# Side-chain changes in a minibinder against glutamyl-tRNA amidotransferase

The target is a bacterial glutamyl-tRNA amidotransferase, or possibly one domain of it. The site is a mostly helical surface mixing charged, polar and hydrophobic side chains.

Target sequence: MSIKDRLKEDLKSAMRGAQSDPQQKIRLSTIRLLNADIKNVEIMKKAELTDEEVIAVIQRQIKSRKDSIEQYGKGGRRDLVEKEEKEAAVLLDYLPEQLSDEELKTLVEEAIRETGATSPKDMGKVMGALMPRVKGKAEGGRVSKMASELLKG

Starting binder, 93 residues: YDDDGGLSVAEARRIEAAVERAIRRGEPIPPEVEEIFAANPSAYGSLLYRAYLTFQEQLRAGRSLSDEQVEIFRRYVQRAKDKAGLREALAAD

Modelled complex:
Amino acid sequence: MSIKDRLKEDLKSAMRGAQSDPQQKIRLSTIRLLNADIKNVEIMKKAELTDEEVIAVIQRQIKSRKDSIEQYGKGGRRDLVEKEEKEAAVLLDYLPEQLSDEELKTLVEEAIRETGATSPKDMGKVMGALMPRVKGKAEGGRVSKMASELLKG
Amino acid sequence: YDDDGGLSVAEARRIEAAVERAIRRGEPIPPEVEEIFAANPSAYGSLLYRAYLTFQEQLRAGRSLSDEQVEIFRRYVQRAKDKAGLREALAAD
């Protein structure tokens, strides 16, 4: 079953529960926002998104919420932090288990070793070997930042 | 990345007013909105800018926007205003 199919079923479930359950209300609003973003990307692409492309949309929305959590936390707005955290948790349910920093570091080190990379100029080789192994399990900017740091050392 | 692109409160309000007016009239969004994004290049990756692009394509094609699309845009704009307000308040300290 595709992620889009699962989102359709979960939307119906959340609609049934949202009138009486605050968690289902948060879930409903989060799924509606995700579906609208997927549709926006499909309109611009002029084609339906694959599961891999849907995962990328979800990862962008999670990253956006992590950024908001940091900013709202600096402003002392714990009410907004909590709302963003709950929405991010809803989105995470649609992704494969995300890699910890330690797990990602191990994979990056393996990719560096396997490609023979010695400096940041080899980043393309490292990312080419690494991305199939981390796709959907770590956001791309996080992966490239860690690879860059390890290639410098 | 920042989902509002670092817009000021004033800029977010200008985007809101221009897009809401365009929606009410069924007309393309005026060029002032693109000028605001051009002055804030980090906003080109934002969820708000993505919504703007889709809306503009549909409005230029003479197509209506769904109630859900309008609701989502309003949520993205409100998030931008909230973040800009916090940044401006913190900078005043």
């Amino acid at each position: 079953m595709s992620i889009k199919d699962r989102l359709k079923e979960d939307l119906k479930s959340a609609m049934r529960g949202a009138q009486s359950d605050p968690q289902q209300k948060i879930r409903l609003s989060t799924i509606r926002l995700l579906n609208a973003d997927i549709k926006n990307v499909e309109i611009m692409k002029k084609a339906e998104l694959t599961d891999e492309e849907v995962i990328a949309v979800i990862q962008r929305q999670i990253k956006s919420r992590k950024d908001s959590i940091e900013q709202y936390g600096k402003g002392g707005r714990r009410d907004l932090v909590e709302k963003e955290e709950k929405e991010a948790a809803v989105l995470l349910d649609y992704l494969p288990e995300q890699l910890s920093d330690e797990e990602l570091k191990t994979l990056v080190e393996e990719a560096i070793r396997e490609t023979g990379a010695t400096s940041p100029k080899d980043m393309g080789k490292v990312m080419g070997a690494l991305m199939p192994r981390v796709k959907g399990k770590a956001e791309g900017g996080r992966v490239s930042k860690m690879a860059s740091e390890l290639l410098k050392g | 990345y920042d989902d509002d692109g670092g817009l000021s409160v004033a800029e977010a309000r200008r985007i809101e007013a221009a897009v809401e007016r365009a929606i009410r009239r069924g007309e393309p969004i005026p060029p002032e909105v693109e000028e605001i994004f051009a002055a804030n290049p980090s906003a080109y990756g934002s969820l708000l800018y993505r919504a703007y692009l889709t809306f503009q394509e549909q409005l230029r094609a003479g197509r209506s926007l769904s109630d859900e699309q309008v609701e989502i845009f309003r949520r993205y704009v409100q998030r931008a205003k909230d973040k800009a307000g916090l940044r401006e308040a913190l900078a005043a300290d």

All structures and binding outcomes here are computed, not measured. Each design modifies the incumbent, the best binder so far. Target residues are always marked as such; all others belong to the binder.

## Arg79 to Tyr

Does the Arg79 to Tyr design bind more tightly than the incumbent?

Prediction: No, less tightly. In helix 5, Arg79 forms a salt bridge with target Glu84 and a hydrogen bond to target Ser68, despite lying near the positive target Arg65. The tyrosine design cannot be placed reliably, but losing the bridge probably costs more than relieving the repulsion gains. Arg79 stays.

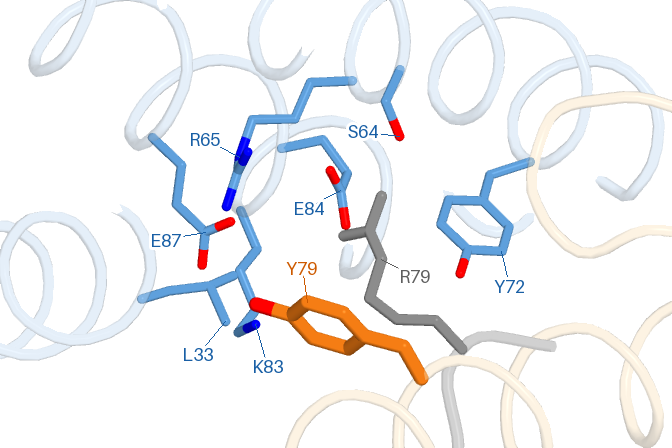
Arg79 to Tyr near target Arg65, Glu84 and Glu87, with the old side chain gray, the new one orange and target residues blue. The close-ups each come from a single predicted structure, whose polar contacts are dashed; the text follows the consensus of the predictions, so the two can differ.

## Glu71 to Asp and Arg87 to Gln

What happens to binding when the binder carries Glu71 to Asp and Arg87 to Gln?

Prediction: Binding probably deteriorates. Both sit in helix 5, where Glu71 pairs with target Arg32 and Arg87 grazes target Gln71. No dependable complex emerges. The shorter aspartate may struggle to reach its partner, but either change could be responsible, and neither is kept.

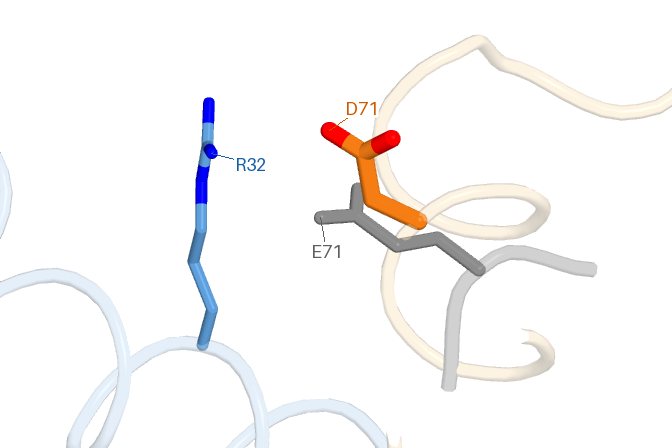
Glu71 to Asp beside target Arg32.

## Ala51 to Leu

Should Ala51 to Leu be considered a downgrade from the incumbent?

Prediction: Yes, a large downgrade. Ala51, in helix 4, just brushes target Asn40. With leucine, the binding arrangement becomes uncertain, suggesting too little room for a branched side chain. Alanine remains.

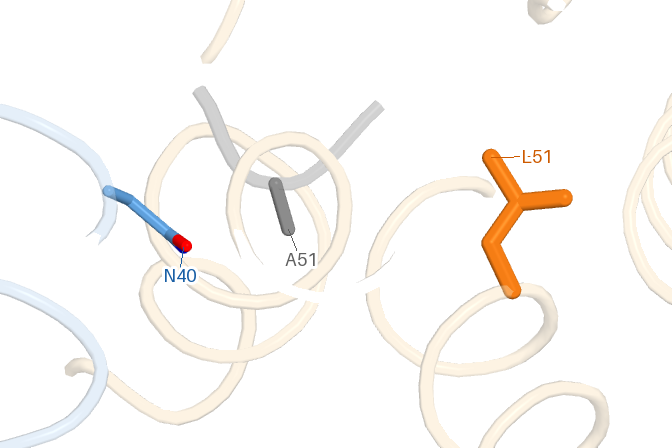
Ala51 to Leu beside target Asn40, overlaid on the earlier pose.

## Ala51 to Glu

Is Ala51 to Glu an upgrade?

Prediction: No, a downgrade, and it is dropped. This design also lacks a trustworthy placement. Flexible, polar glutamate may suit target Asn40 better than leucine does, yet both results point to a spot that favors a small residue.

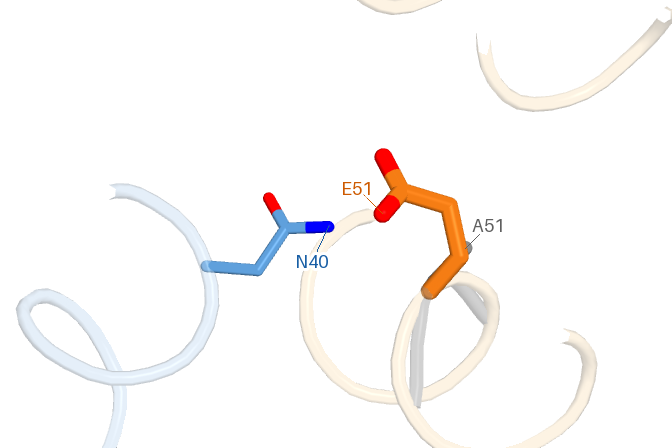
Ala51 to Glu beside target Asn40, overlaid on the earlier pose.

## Tyr1 to Trp

Suppose Tyr1 changes to Trp. Does this make a poorer binder?

Prediction: No, one about as good as before. The loop residue Tyr1 skims target Arg60, Lys63, Ser64 and Asp67, while tryptophan holds no lasting contact. Contacts appear elsewhere, including a hydrogen bond from Tyr76 to target Gln61, without net benefit. Tyr1 stays.

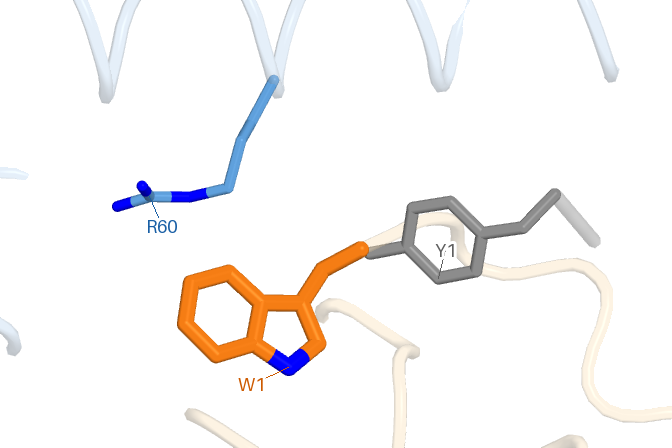
Tyr1 to Trp near target Arg60, with the old binder overlaid on the new pose.

## Thr54 to Tyr

Is binding lower or higher after Thr54 to Tyr?

Prediction: Much lower. Thr54, in helix 4, rests against target Asn40 and Ile43. The tyrosine design finds no convincing fit, perhaps because its ring crowds that target helix. The incumbent stands.

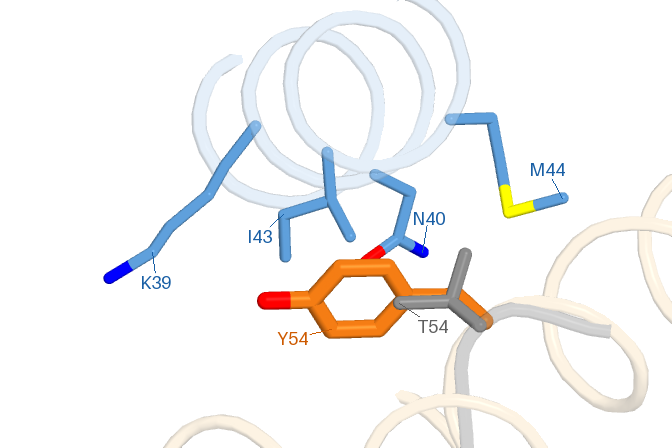
Thr54 to Tyr near target Asn40, Ile43 and Met44, overlaid on the earlier pose.

## Leu86 to Ile and Ala89 to Arg

With Leu86 to Ile and Ala89 to Arg, does the design bind more tightly than the incumbent?

Prediction: Yes, far more tightly. In helix 5, Leu86 lies against target Tyr72 and Arg77; isoleucine keeps the first and trades the second for target Gly75. Ala89 has no stable partner, whereas arginine hydrogen-bonds to that glycine's backbone.

Elsewhere, Gln69 gains a hydrogen bond to target Asn40, Thr54 meets target Met44 and Ile72 meets target Asp37, while Tyr76 leaves target Leu33. The interface seems to settle differently, though this design alone cannot credit either change. Both carry forward.

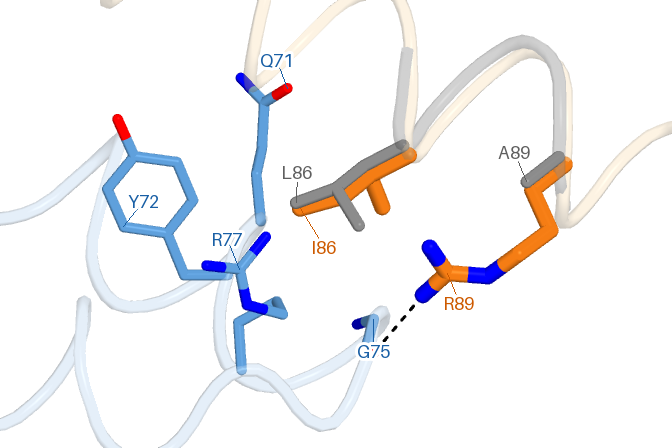
Leu86 to Ile and Ala89 to Arg near target Tyr72, Gly75 and Arg77.

## Thr54 to Trp

What happens to binding with Thr54 to Trp?

Prediction: Binding probably deteriorates. Tryptophan keeps threonine's contacts with target Asn40 and Ile43 but loses target Met44. Nearby, Glu57 loses that methionine and its salt bridge to target Lys46, and Gln58 leaves target Ile43. The bulky ring may prop its neighbors away from the surface. Threonine is retained.

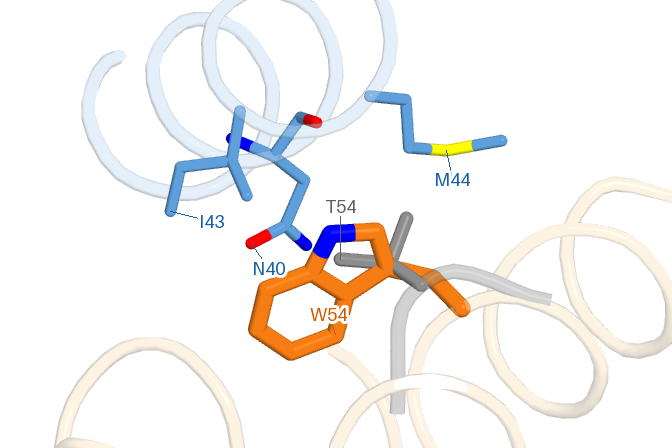
Thr54 to Trp beside target Asn40, Ile43 and Met44.

## Asp2 to Leu and Thr54 to Ala

Should Asp2 to Leu with Thr54 to Ala count as a downgrade?

Prediction: No, an upgrade. In the loop, Asp2 grazes target Asp67, and leucine also brushes target Gln71. Ala54 still meets target Asn40 and Ile43 but gives up target Met44, which Leu53 now touches. Glu57 gains target Ile43, although Glu71 loses its bridge to target Arg32. A smaller residue at 54 may let helix 4 sit closer, but Leu2 could also contribute. Both join the incumbent.

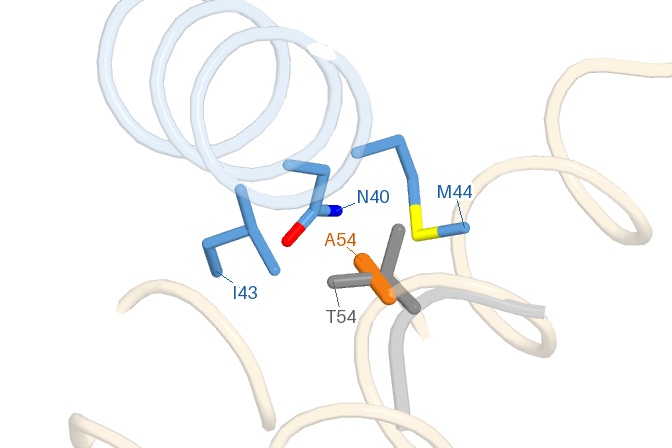
Thr54 to Ala beside target Asn40, Ile43 and Met44.

## Ile36 to Phe

Is Ile36 to Phe an upgrade?

Prediction: No, more of a sidegrade. Neither side chain at this helix 2 position keeps contact with the target, which may explain the indifference. Gln69 stops pressing against target Lys39 at no evident cost. Ile36 stays.

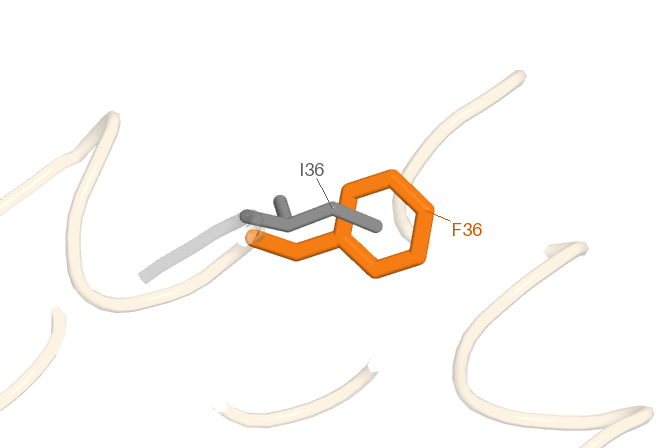
Ile36 to Phe, with no target residue close enough to draw.

## Leu47 to Lys

Suppose Leu47 changes to Lys. Does the design become a poorer binder?

Prediction: Yes, a far poorer one. Leu47, in helix 4, nestles against target Gln61 and Ser64. The lysine design has no reliable placement; it plausibly sacrifices packing while bringing positive charge near target Arg60. Leucine is kept.

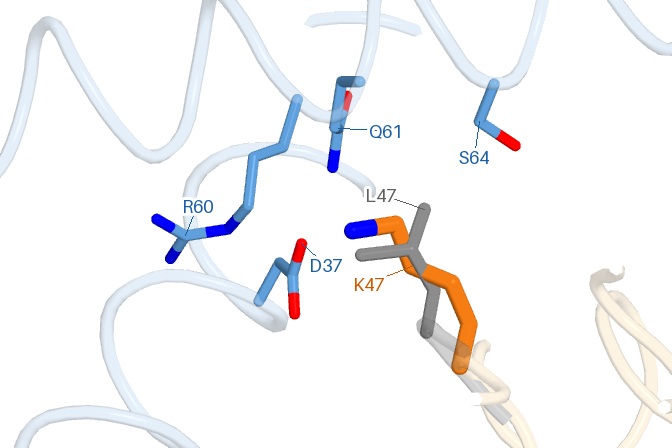
Leu47 to Lys near target Asp37, Arg60, Gln61 and Ser64, overlaid on the earlier pose.

## Arg75 to Lys

Is binding lower or higher after Arg75 to Lys?

Prediction: Higher. In helix 5, Arg75 touches target Leu33 and pairs with target Glu87, but lies near the positive target Lys83. Lysine keeps only the leucine contact in this model, so reduced repulsion is one possible reason. Meanwhile, Glu71 regains target Arg32, Leu47 reaches target Asp37, and Tyr76 moves its hydrogen bond from target Gln61 to that aspartate's backbone. Lys75 carries forward.

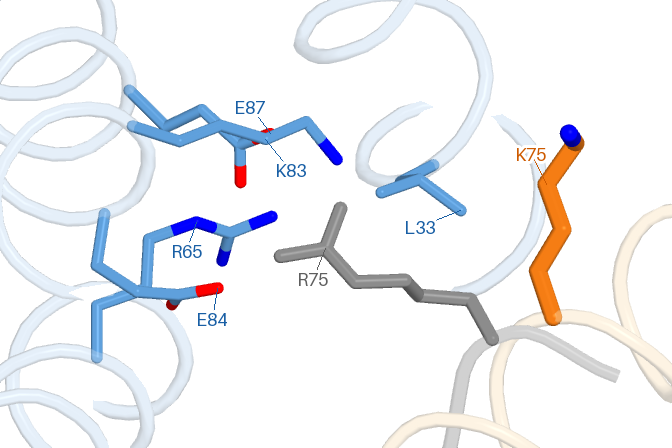
Arg75 to Lys near target Leu33, Lys83 and Glu87.

## Ile72 to Ala

Does the Ile72 to Ala design bind more tightly than the incumbent?

Prediction: Yes, more tightly. Ile72, in helix 5, presses on target Arg32, Leu33 and Ala36; alanine only skims the last two. Local contacts do not explain the gain, but trimming may let the binder reseat. Arg50 withdraws from the like-charged target Arg60, which now forms a salt bridge with Asp3 and a hydrogen bond with the Gly45 backbone. Leu47 shifts from target Asp37 to target Ser64. Ala72 is adopted.

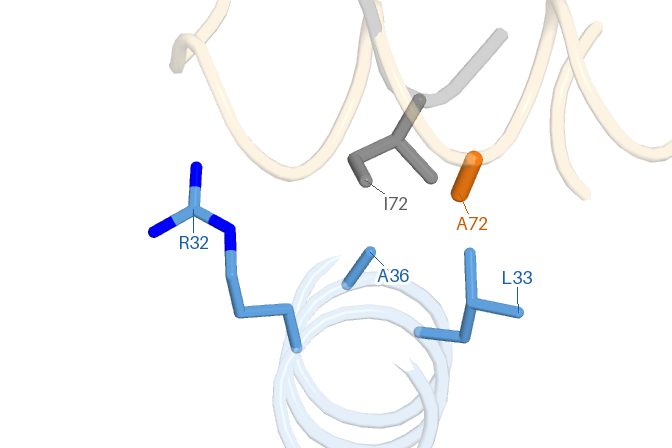
Ile72 to Ala beside target Arg32, Leu33 and Ala36.

## Arg89 to Ala

What happens to binding with Arg89 to Ala?

Prediction: Binding probably stays level. The hydrogen bond to the backbone of target Gly75 disappears without replacement. It seems dispensable, suggesting that Ile86 drives the earlier paired gain, although the binder now differs elsewhere too. The incumbent keeps Arg89.

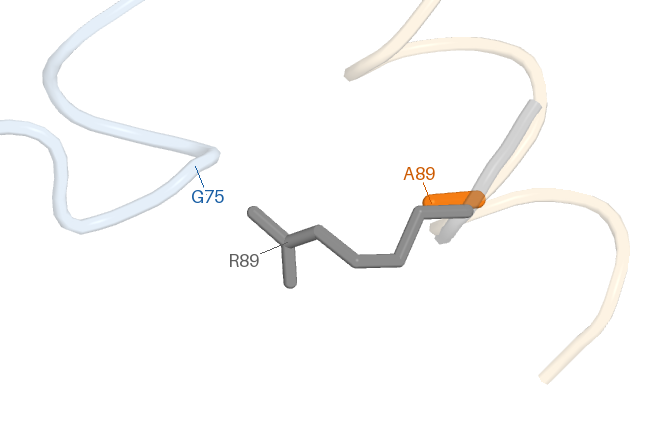
Arg89 to Ala near target Gly75.

## Gln69 to Asp

Should Gln69 to Asp be considered a downgrade?

Prediction: Yes, a large one. Gln69, in helix 5, lies against target Lys39 and hydrogen-bonds to target Asn40. The aspartate design yields no dependable complex. Shorter and lacking an amide donor, aspartate probably cannot reproduce those contacts. Gln69 stays.

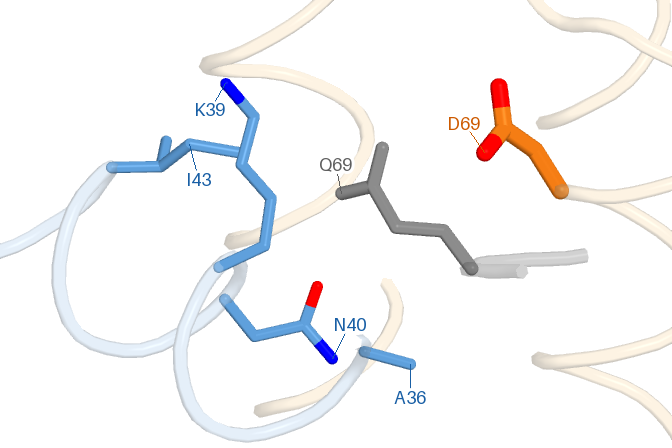
Gln69 to Asp near target Lys39 and Asn40, overlaid on the earlier pose.

## What this target wants

The best design combines Asp2 to Leu, Thr54 to Ala, Ile72 to Ala, Arg75 to Lys, Leu86 to Ile and Ala89 to Arg. Its interface is confidently modelled, and its predicted binding is far better than the start's.

Final sequence: YLDDGGLSVAEARRIEAAVERAIRRGEPIPPEVEEIFAANPSAYGSLLYRAYLAFQEQLRAGRSLSDEQVEAFRKYVQRAKDKAGIRERLAAD

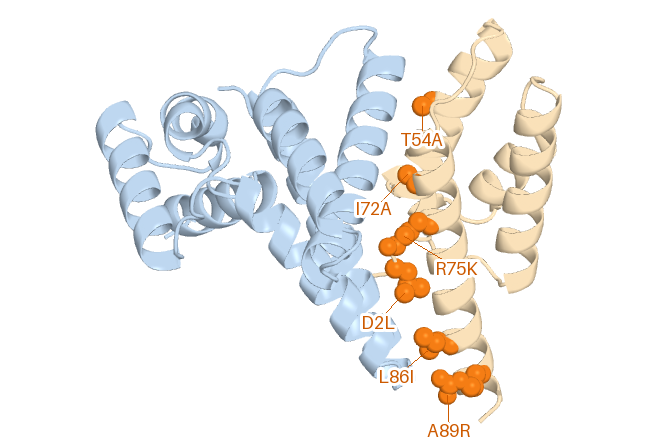
The final complex, with the target pale blue, the binder pale orange and side chains differing from the start as orange spheres.

Along helix 5, the predictions favor an amide at 69 for target Asn40 and isoleucine at 86 against target Tyr72. They also favor complementary charges: in the final model, Arg79 pairs with target Glu84 and Glu87, Lys75 also reaches target Glu87, and Glu71 meets target Arg32. Helix 4 fares better with hydrophobic leucine at 47 than with lysine.

Small side chains are favored at 51, 72 and probably 54, facing the target helix that runs through Leu33 and Asn40. The changes tried at 1, 36 and 89 appear to matter little. The predictions argue against larger residues at 51, aromatic rings at 54, positive charge at 47, aspartate at 69 and tyrosine in place of Arg79.